The target is a permuted papain-like enzyme of the YiiX family, from Bacteroidota, and this sequence may be just one domain of it: MKNLLFSLSIVLLYGCTTSSFKIDDLQPGDIIFQDVDCGPFCDAVDKVTSGYQGKDFSHCALVVEENDSLFIIEAVGKGVVKTSFTQFFSKKIAAGGTLVGRVKKQYANLAPKAAKNAFQYLGKQYDDVFDINNDKYYCSELVYETYKEANNGKEVFKLYPMTYKDPDTQAFFPIWINYFKQLNINIPEGEPGLNPGGVSKSTYLDIKPISF

Our starting design is a minibinder of 65 residues: RRKLAGQPEDPESFRLFVKLRRRMDEESYQQFAAAYGGNPDELVAAVETGKITAEFLRRELEQVQ

Let's begin with the site. At its center is a short target helix carrying Phe85, Thr86, Gln87, Phe89 and Ser90. Nearby are a strand with Leu70 and Phe71, loops with Ile23, Asp24 and Lys92, and the terminal Phe212. The binder lays its N-terminal loop along that strand, brings Phe14, Arg15, Phe17, Val18 and Arg21 to the surface from its first helix, and reaches Thr86 and its neighbors from its third helix.

Every structure and outcome here comes from computation, so treat each effect on binding as a presumably sensible estimate that nobody has measured. In each round we make one mutation in the best design so far, which we call the reference, and compare the two.

## Round 1: position 26

We start with asparagine in place of Glu26, and the modelled interaction gets stronger. In the binder's second helix, the glutamate rests against the target's Lys92. The shorter, neutral asparagine instead forms a hydrogen bond to the backbone of the target's Asp37. Meanwhile, binder residues Arg22 and Met24 gain hydrogen bonds to Lys92 through their backbones.

You might expect an acid to be the natural partner for a lysine, but the change seems to let Lys92 settle against the binder's main chain. We carry Asn26 forward in the new reference.

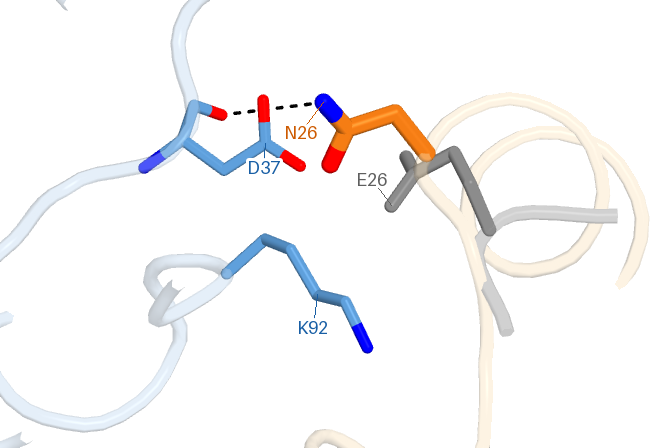
Asparagine (new, orange) in place of Glu26 (old, gray), with the target's Asp37 and Lys92 in blue. These views use one predicted model apiece and draw its polar contacts as dashes; a bond that most other predictions lack is treated as absent in the text.

## Round 2: position 1

With lysine in place of Arg1, the modelled interface is essentially unchanged. At the tip of the binder's N-terminal loop, arginine only grazes the target's Asp25, whereas lysine forms a salt bridge with it. Elsewhere, the binder's Arg22 loses contact with the target's Phe212. A salt bridge at a chain end, which is probably mobile and exposed to water, may be worth little. We keep Arg1.

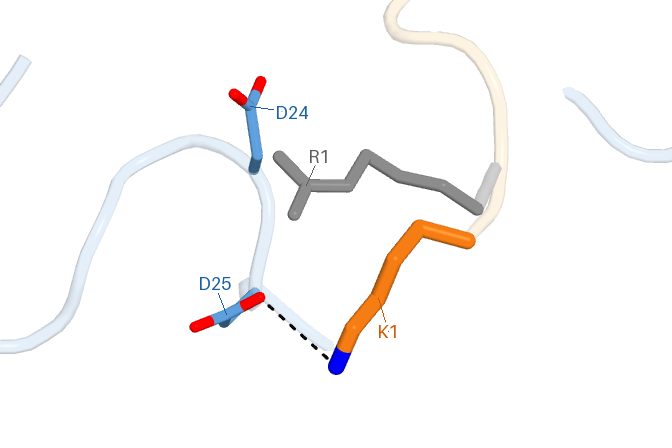
Lysine in place of Arg1, near the target's Asp24 and Asp25.

## Round 3: position 21

Next comes isoleucine in place of Arg21, which is strongly disfavored by the calculation. From the binder's first helix, the arginine lies against the target's Ser90 and Lys92 and donates a hydrogen bond to the backbone of Ser90. Isoleucine is short and branched, and its side chain has no donor. The mutant cannot be placed reliably on the target, so we have no new contacts to examine, but losing that polar anchor is a plausible cause. Arg21 stays.

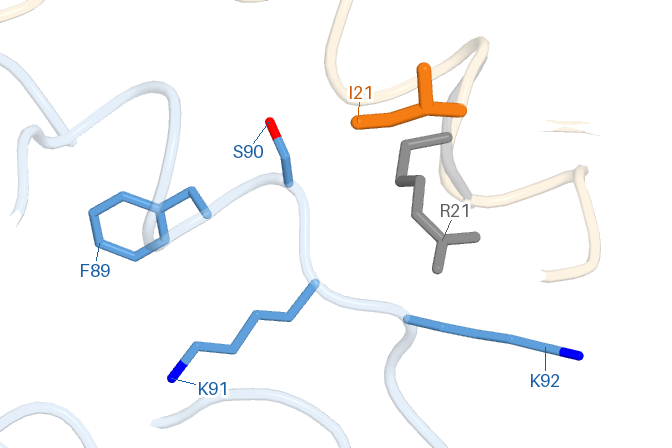
Isoleucine in place of Arg21, beside the target's Phe89, Ser90, Lys91 and Lys92.

## Round 4: position 26

For glycine in place of Asn26, the predicted effect is negative. The hydrogen bond to the target's Asp37 disappears, and glycine merely brushes Lys92. The backbone bonds from the binder's Arg22 and Met24 to Lys92 go too.

So removing the original glutamate is not enough, since those bonds appear with neither glutamate nor glycine. Asparagine presumably helps hold this stretch in a useful shape, which a flexible glycine would do poorly. We retain Asn26.

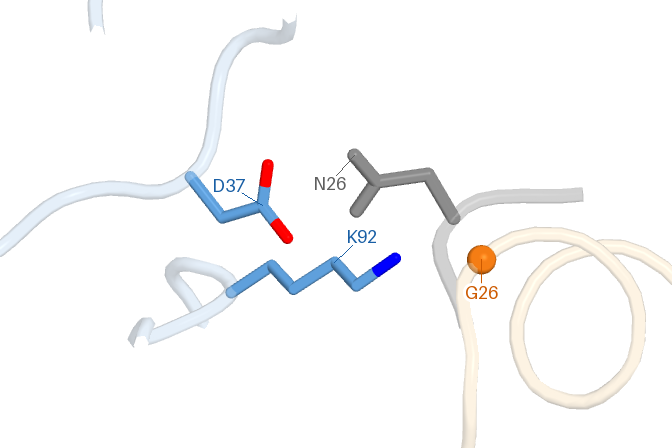
Glycine in place of Asn26, with the target's Asp37 and Lys92.

## Round 5: position 21

Now we try glutamate in place of Arg21, and the modelled interface deteriorates sharply. Again the prediction offers no trustworthy arrangement of the complex. A negative charge might look attractive near the target's Lys91 and Lys92, but a carboxylate cannot donate arginine's hydrogen bond to the Ser90 backbone. Being polar evidently does not suffice, and the reference stands.

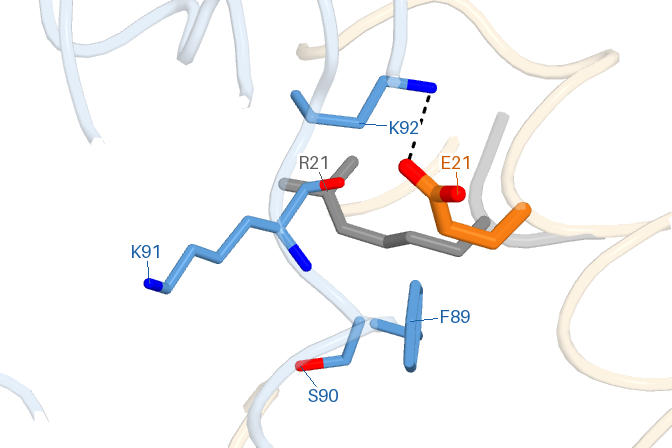
Glutamate in place of Arg21, next to target residues Phe89 through Lys92.

## Round 6: position 3

A design with phenylalanine in place of Lys3 is far inferior by the score. In the reference, this binder loop residue makes backbone-to-backbone hydrogen bonds with the target's Asp68 and Leu70. Phenylalanine loses them and only skims Asp68, Ser69 and Leu70. The binder's Arg15 picks up a salt bridge to the target's Asp24, without rescuing the result.

Notice that a side-chain change can cost main-chain bonds. The bulky ring probably pulls the loop out of line, and it gives up a positive charge beside an acidic patch. Lys3 remains.

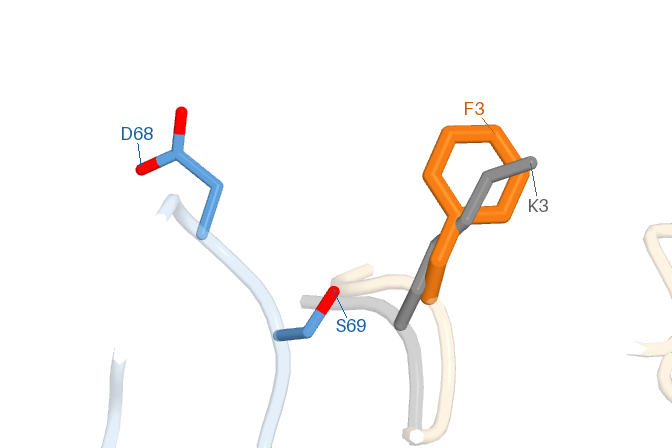
Phenylalanine in place of Lys3, alongside the target's Asp68 and Ser69.

## Round 7: position 44

With tyrosine in place of Val44, the modelled interaction gets much weaker. The valine, on the binder's third helix, sits against the target's Thr86 and Gln87. With tyrosine, the binder's position becomes too uncertain to interpret. The likely reason is size: a space between helices that suits valine may have no room for an aromatic ring. We stay with Val44.

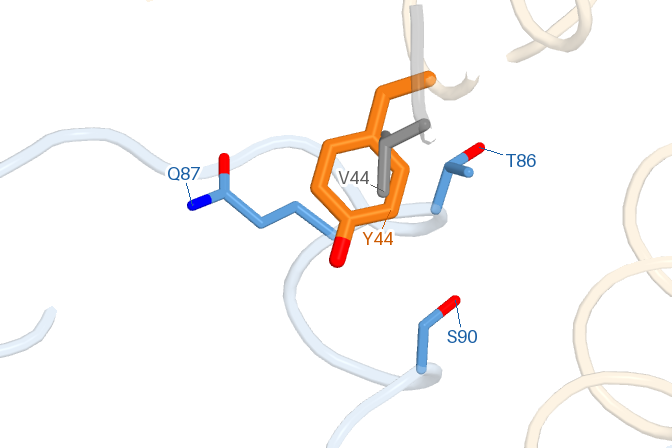
Tyrosine in place of Val44, facing the target's Thr86, Gln87 and Ser90.

## Round 8: position 22

Here we put tryptophan in place of Arg22, and the calculation disfavors it. The arginine, in the binder's first helix, touches the target's Phe212 and bonds to Lys92 through its backbone. Tryptophan preserves both, adds contact with Phe89 and Ile93, and forms hydrogen bonds to the backbone of Phe89 and Lys91. The binder's Arg15 also gains a salt bridge to the target's Asp24.

On paper this looks richer, and the contacts do not explain the outcome. Extra contacts alone are no proof of a better design. Arg22 is retained.

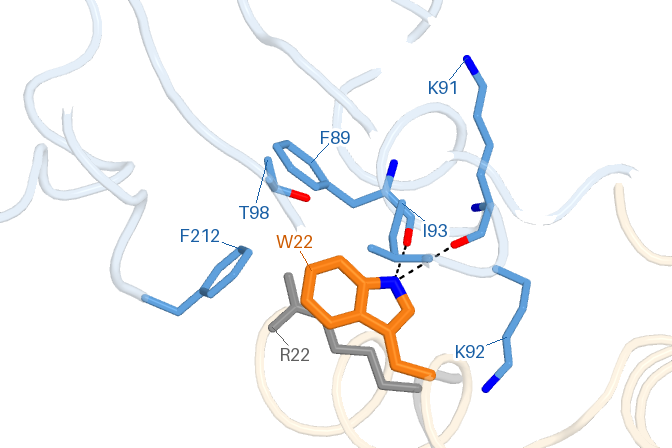
Tryptophan in place of Arg22, among the target's Phe89, Lys91, Lys92, Ile93, Thr98 and Phe212.

## Round 9: position 18

The modelled interface deteriorates with histidine in place of Val18. From the binder's first helix, either side chain reaches the target's Phe212, but with histidine the binder's Arg22 no longer does. A larger, more polar ring may fit this hydrophobic spot less well. The lost Arg22 contact is unlikely to be the whole story, because it also vanished in round 2 at no evident cost. We keep the valine.

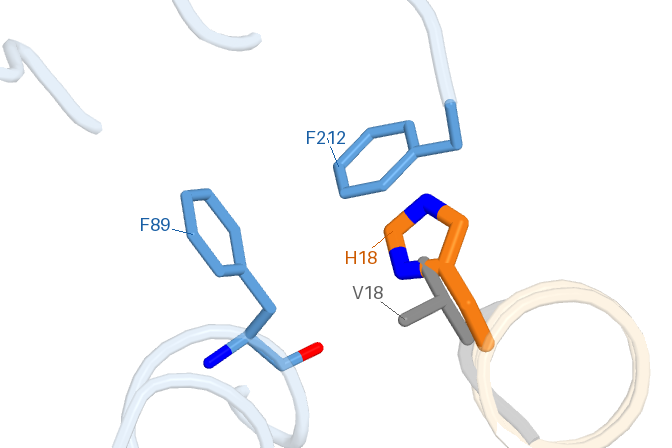
Histidine in place of Val18, close to the target's Phe89 and Phe212.

## Round 10: position 21

For methionine in place of Arg21, the predicted effect is strongly negative, and no dependable model of the complex emerges. Methionine is long and flexible, so it could in principle mimic the stem of arginine lying along the target's Ser90 and Lys92. What it shares with isoleucine and glutamate is the lack of a positive, hydrogen-donating tip. That points to the guanidinium group as the important feature, though we cannot separate its charge from its bond to Ser90. Arg21 stays.

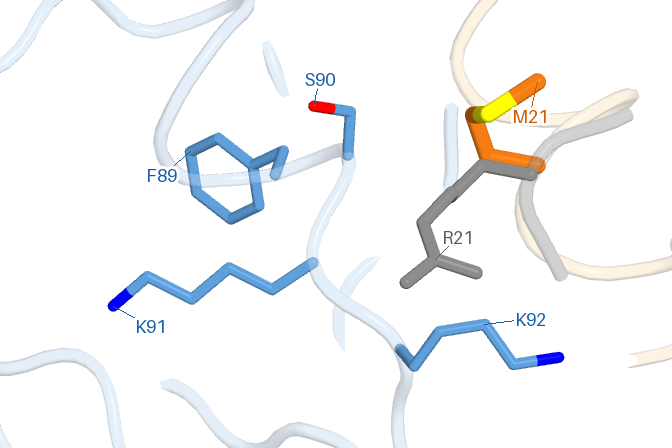
Methionine in place of Arg21, by the target's Phe89, Ser90, Lys91 and Lys92.

## Round 11: position 30

Arginine in place of Gln30 leaves the score about where it was. This position is in the binder's second helix, and neither side chain makes lasting contact with the target. The added charge presumably has no partner there, and the reference keeps Gln30.

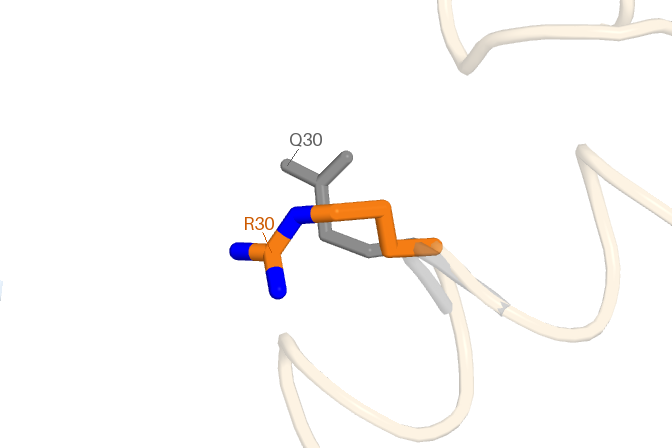
Arginine in place of Gln30, with no target residue near enough to be shown.

## Round 12: position 19

With glutamate in place of Lys19, the predicted effect is neutral. Although this residue belongs to the binder's first helix, neither version engages the target consistently. Nearby, the binder's Arg21 gains contact with the target's Lys91, while Arg22 loses Phe212. Compare this with round 5: the same charge reversal, just two residues away, is tolerated here, probably because this side chain lies outside the interface. We leave Lys19 as it is.

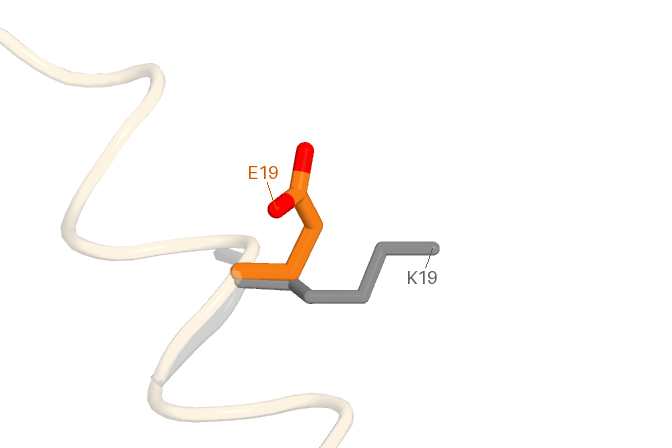
Glutamate in place of Lys19, too far from the target for any of its residues to appear.

## Round 13: position 7

We turn to valine in place of Gln7, and the modelled interface improves greatly. In the binder's N-terminal loop, the glutamine lightly touches the target's Asp24 and Thr86, and valine just as lightly touches Phe85 and Thr86. In the binder's third helix, Val47 comes into contact with Thr86, while Asp41 loses its hydrogen bond to the target's Gln87.

Such faint direct contacts hardly account for so large a change. One possibility is that the branched, nonpolar valine stiffens the loop and helps the binder close around Thr86. Val7 joins Asn26 in the new reference.

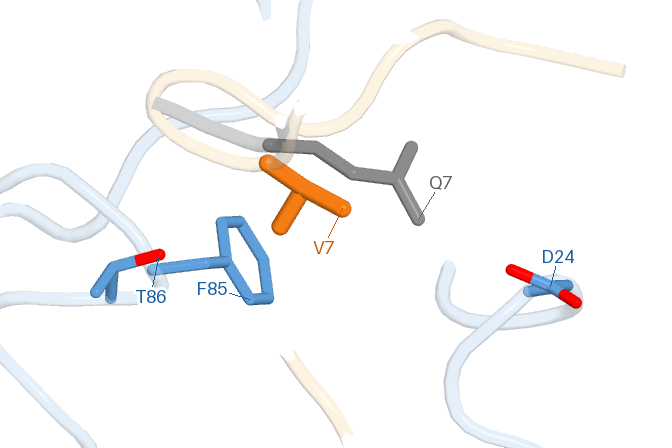
Valine in place of Gln7, near the target's Asp24, Phe85 and Thr86.

## Round 14: position 29

Tryptophan in place of Tyr29 makes no appreciable difference to the modelled interaction. The tyrosine, in the binder's second helix, has only a glancing contact with the target's Ser90, and tryptophan has no persistent contact at all. Either aromatic ring seems acceptable at this margin of the site, and we keep Tyr29.

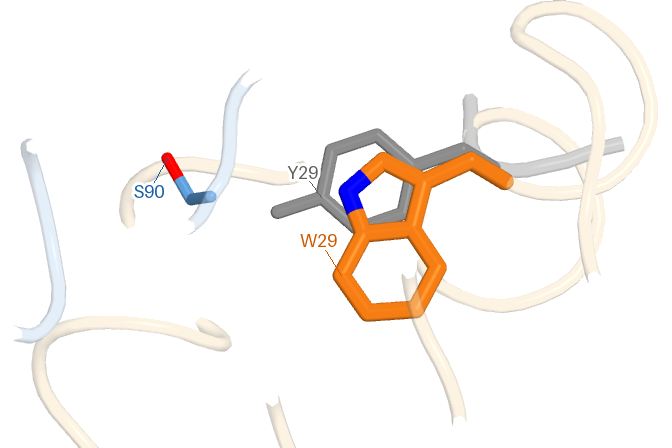
Tryptophan in place of Tyr29, with the target's Ser90.

## Round 15: position 14

With tyrosine in place of Phe14, the design is greatly inferior by the score. The phenylalanine extends from the binder's first helix into a largely hydrophobic pocket formed by the target's Ile23, Phe85, Thr86, Phe89 and Phe212. Tyrosine still meets Ile23, Thr86 and Phe212 but loses Phe85 and Phe89. The binder's Asp41 regains its bond to the target's Gln87, and Arg1 stops leaning on Asp24.

The only chemical difference is a hydroxyl group. It probably crowds the pocket and is costly to bury without a partner. Phe14 stays.

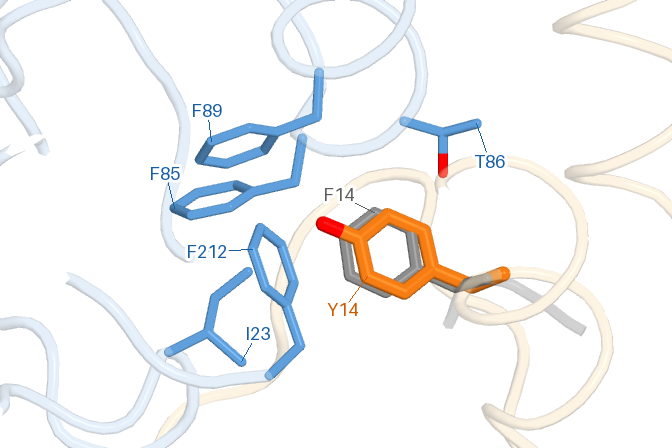
Tyrosine in place of Phe14, amid the target's Ile23, Phe85, Thr86, Phe89 and Phe212.

## Round 16: position 1

We revisit lysine in place of Arg1, now with Val7 present, and the calculation shows no real preference. In this reference, arginine lies against the target's Asp24 and forms a salt bridge with it, while lysine finds no stable partner. Round 2 gained a salt bridge here and this round loses one, each with little consequence, which suggests that this terminal contact contributes little. We keep Arg1.

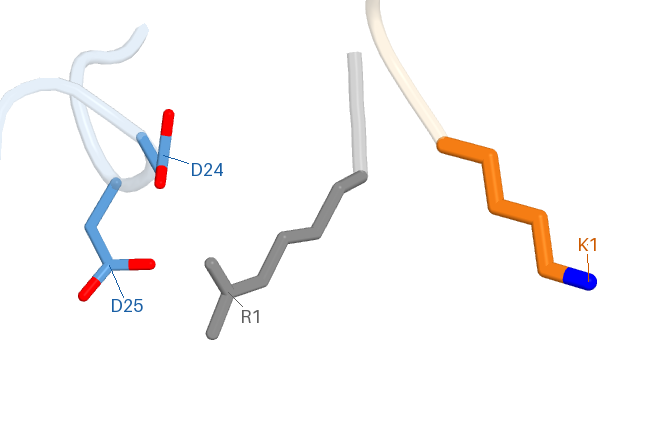
Lysine in place of Arg1, beside the target's Asp24 and Asp25.

## What the target asks of a binder

The best design overall comes from round 13, with valine in place of Gln7 and asparagine in place of Glu26: RRKLAGVPEDPESFRLFVKLRRRMDNESYQQFAAAYGGNPDELVAAVETGKITAEFLRRELEQVQ

It is far superior to the start by the score, and its interface is predicted with confidence.

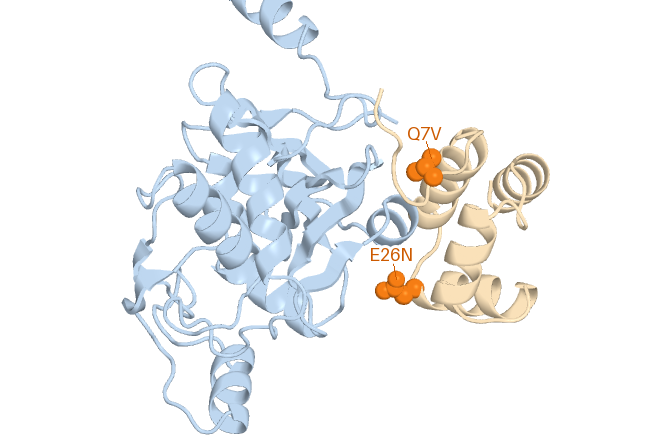
The final complex, with the target in pale blue, the binder in pale orange and the side chains that differ from the start as orange spheres.

So what do the predictions favor? They favor a hydrophobic center, with the binder's Phe14 in the pocket lined by the target's Phe85 and Phe89, and a compact Val18 against the target's Phe212. Around the target's Thr86 they favor small nonpolar side chains at binder positions 7 and 44. The binder's Leu4, Phe17, Val47 and Glu48 also contact this central region, though we have not varied them.

At the edges, they favor hydrogen bonds involving the main chain. The binder's Lys3 and Ala5 pair with the target's backbone around Leu70, and its Arg21 reaches the backbone of Ser90. Asparagine is preferred at binder position 26, perhaps indirectly: its bond to the target's Asp37 is not evident in the final model, but the bonds from binder residues 22 and 24 to Lys92 persist. Binder positions 1, 19, 29 and 30 tolerate the substitutions tried.

Finally, the predictions argue against a hydroxyl on the binder's ring at position 14, bulky rings at 3, 18, 22 or 44, glycine at 26, and trading Arg21 for a hydrophobic or acidic side chain.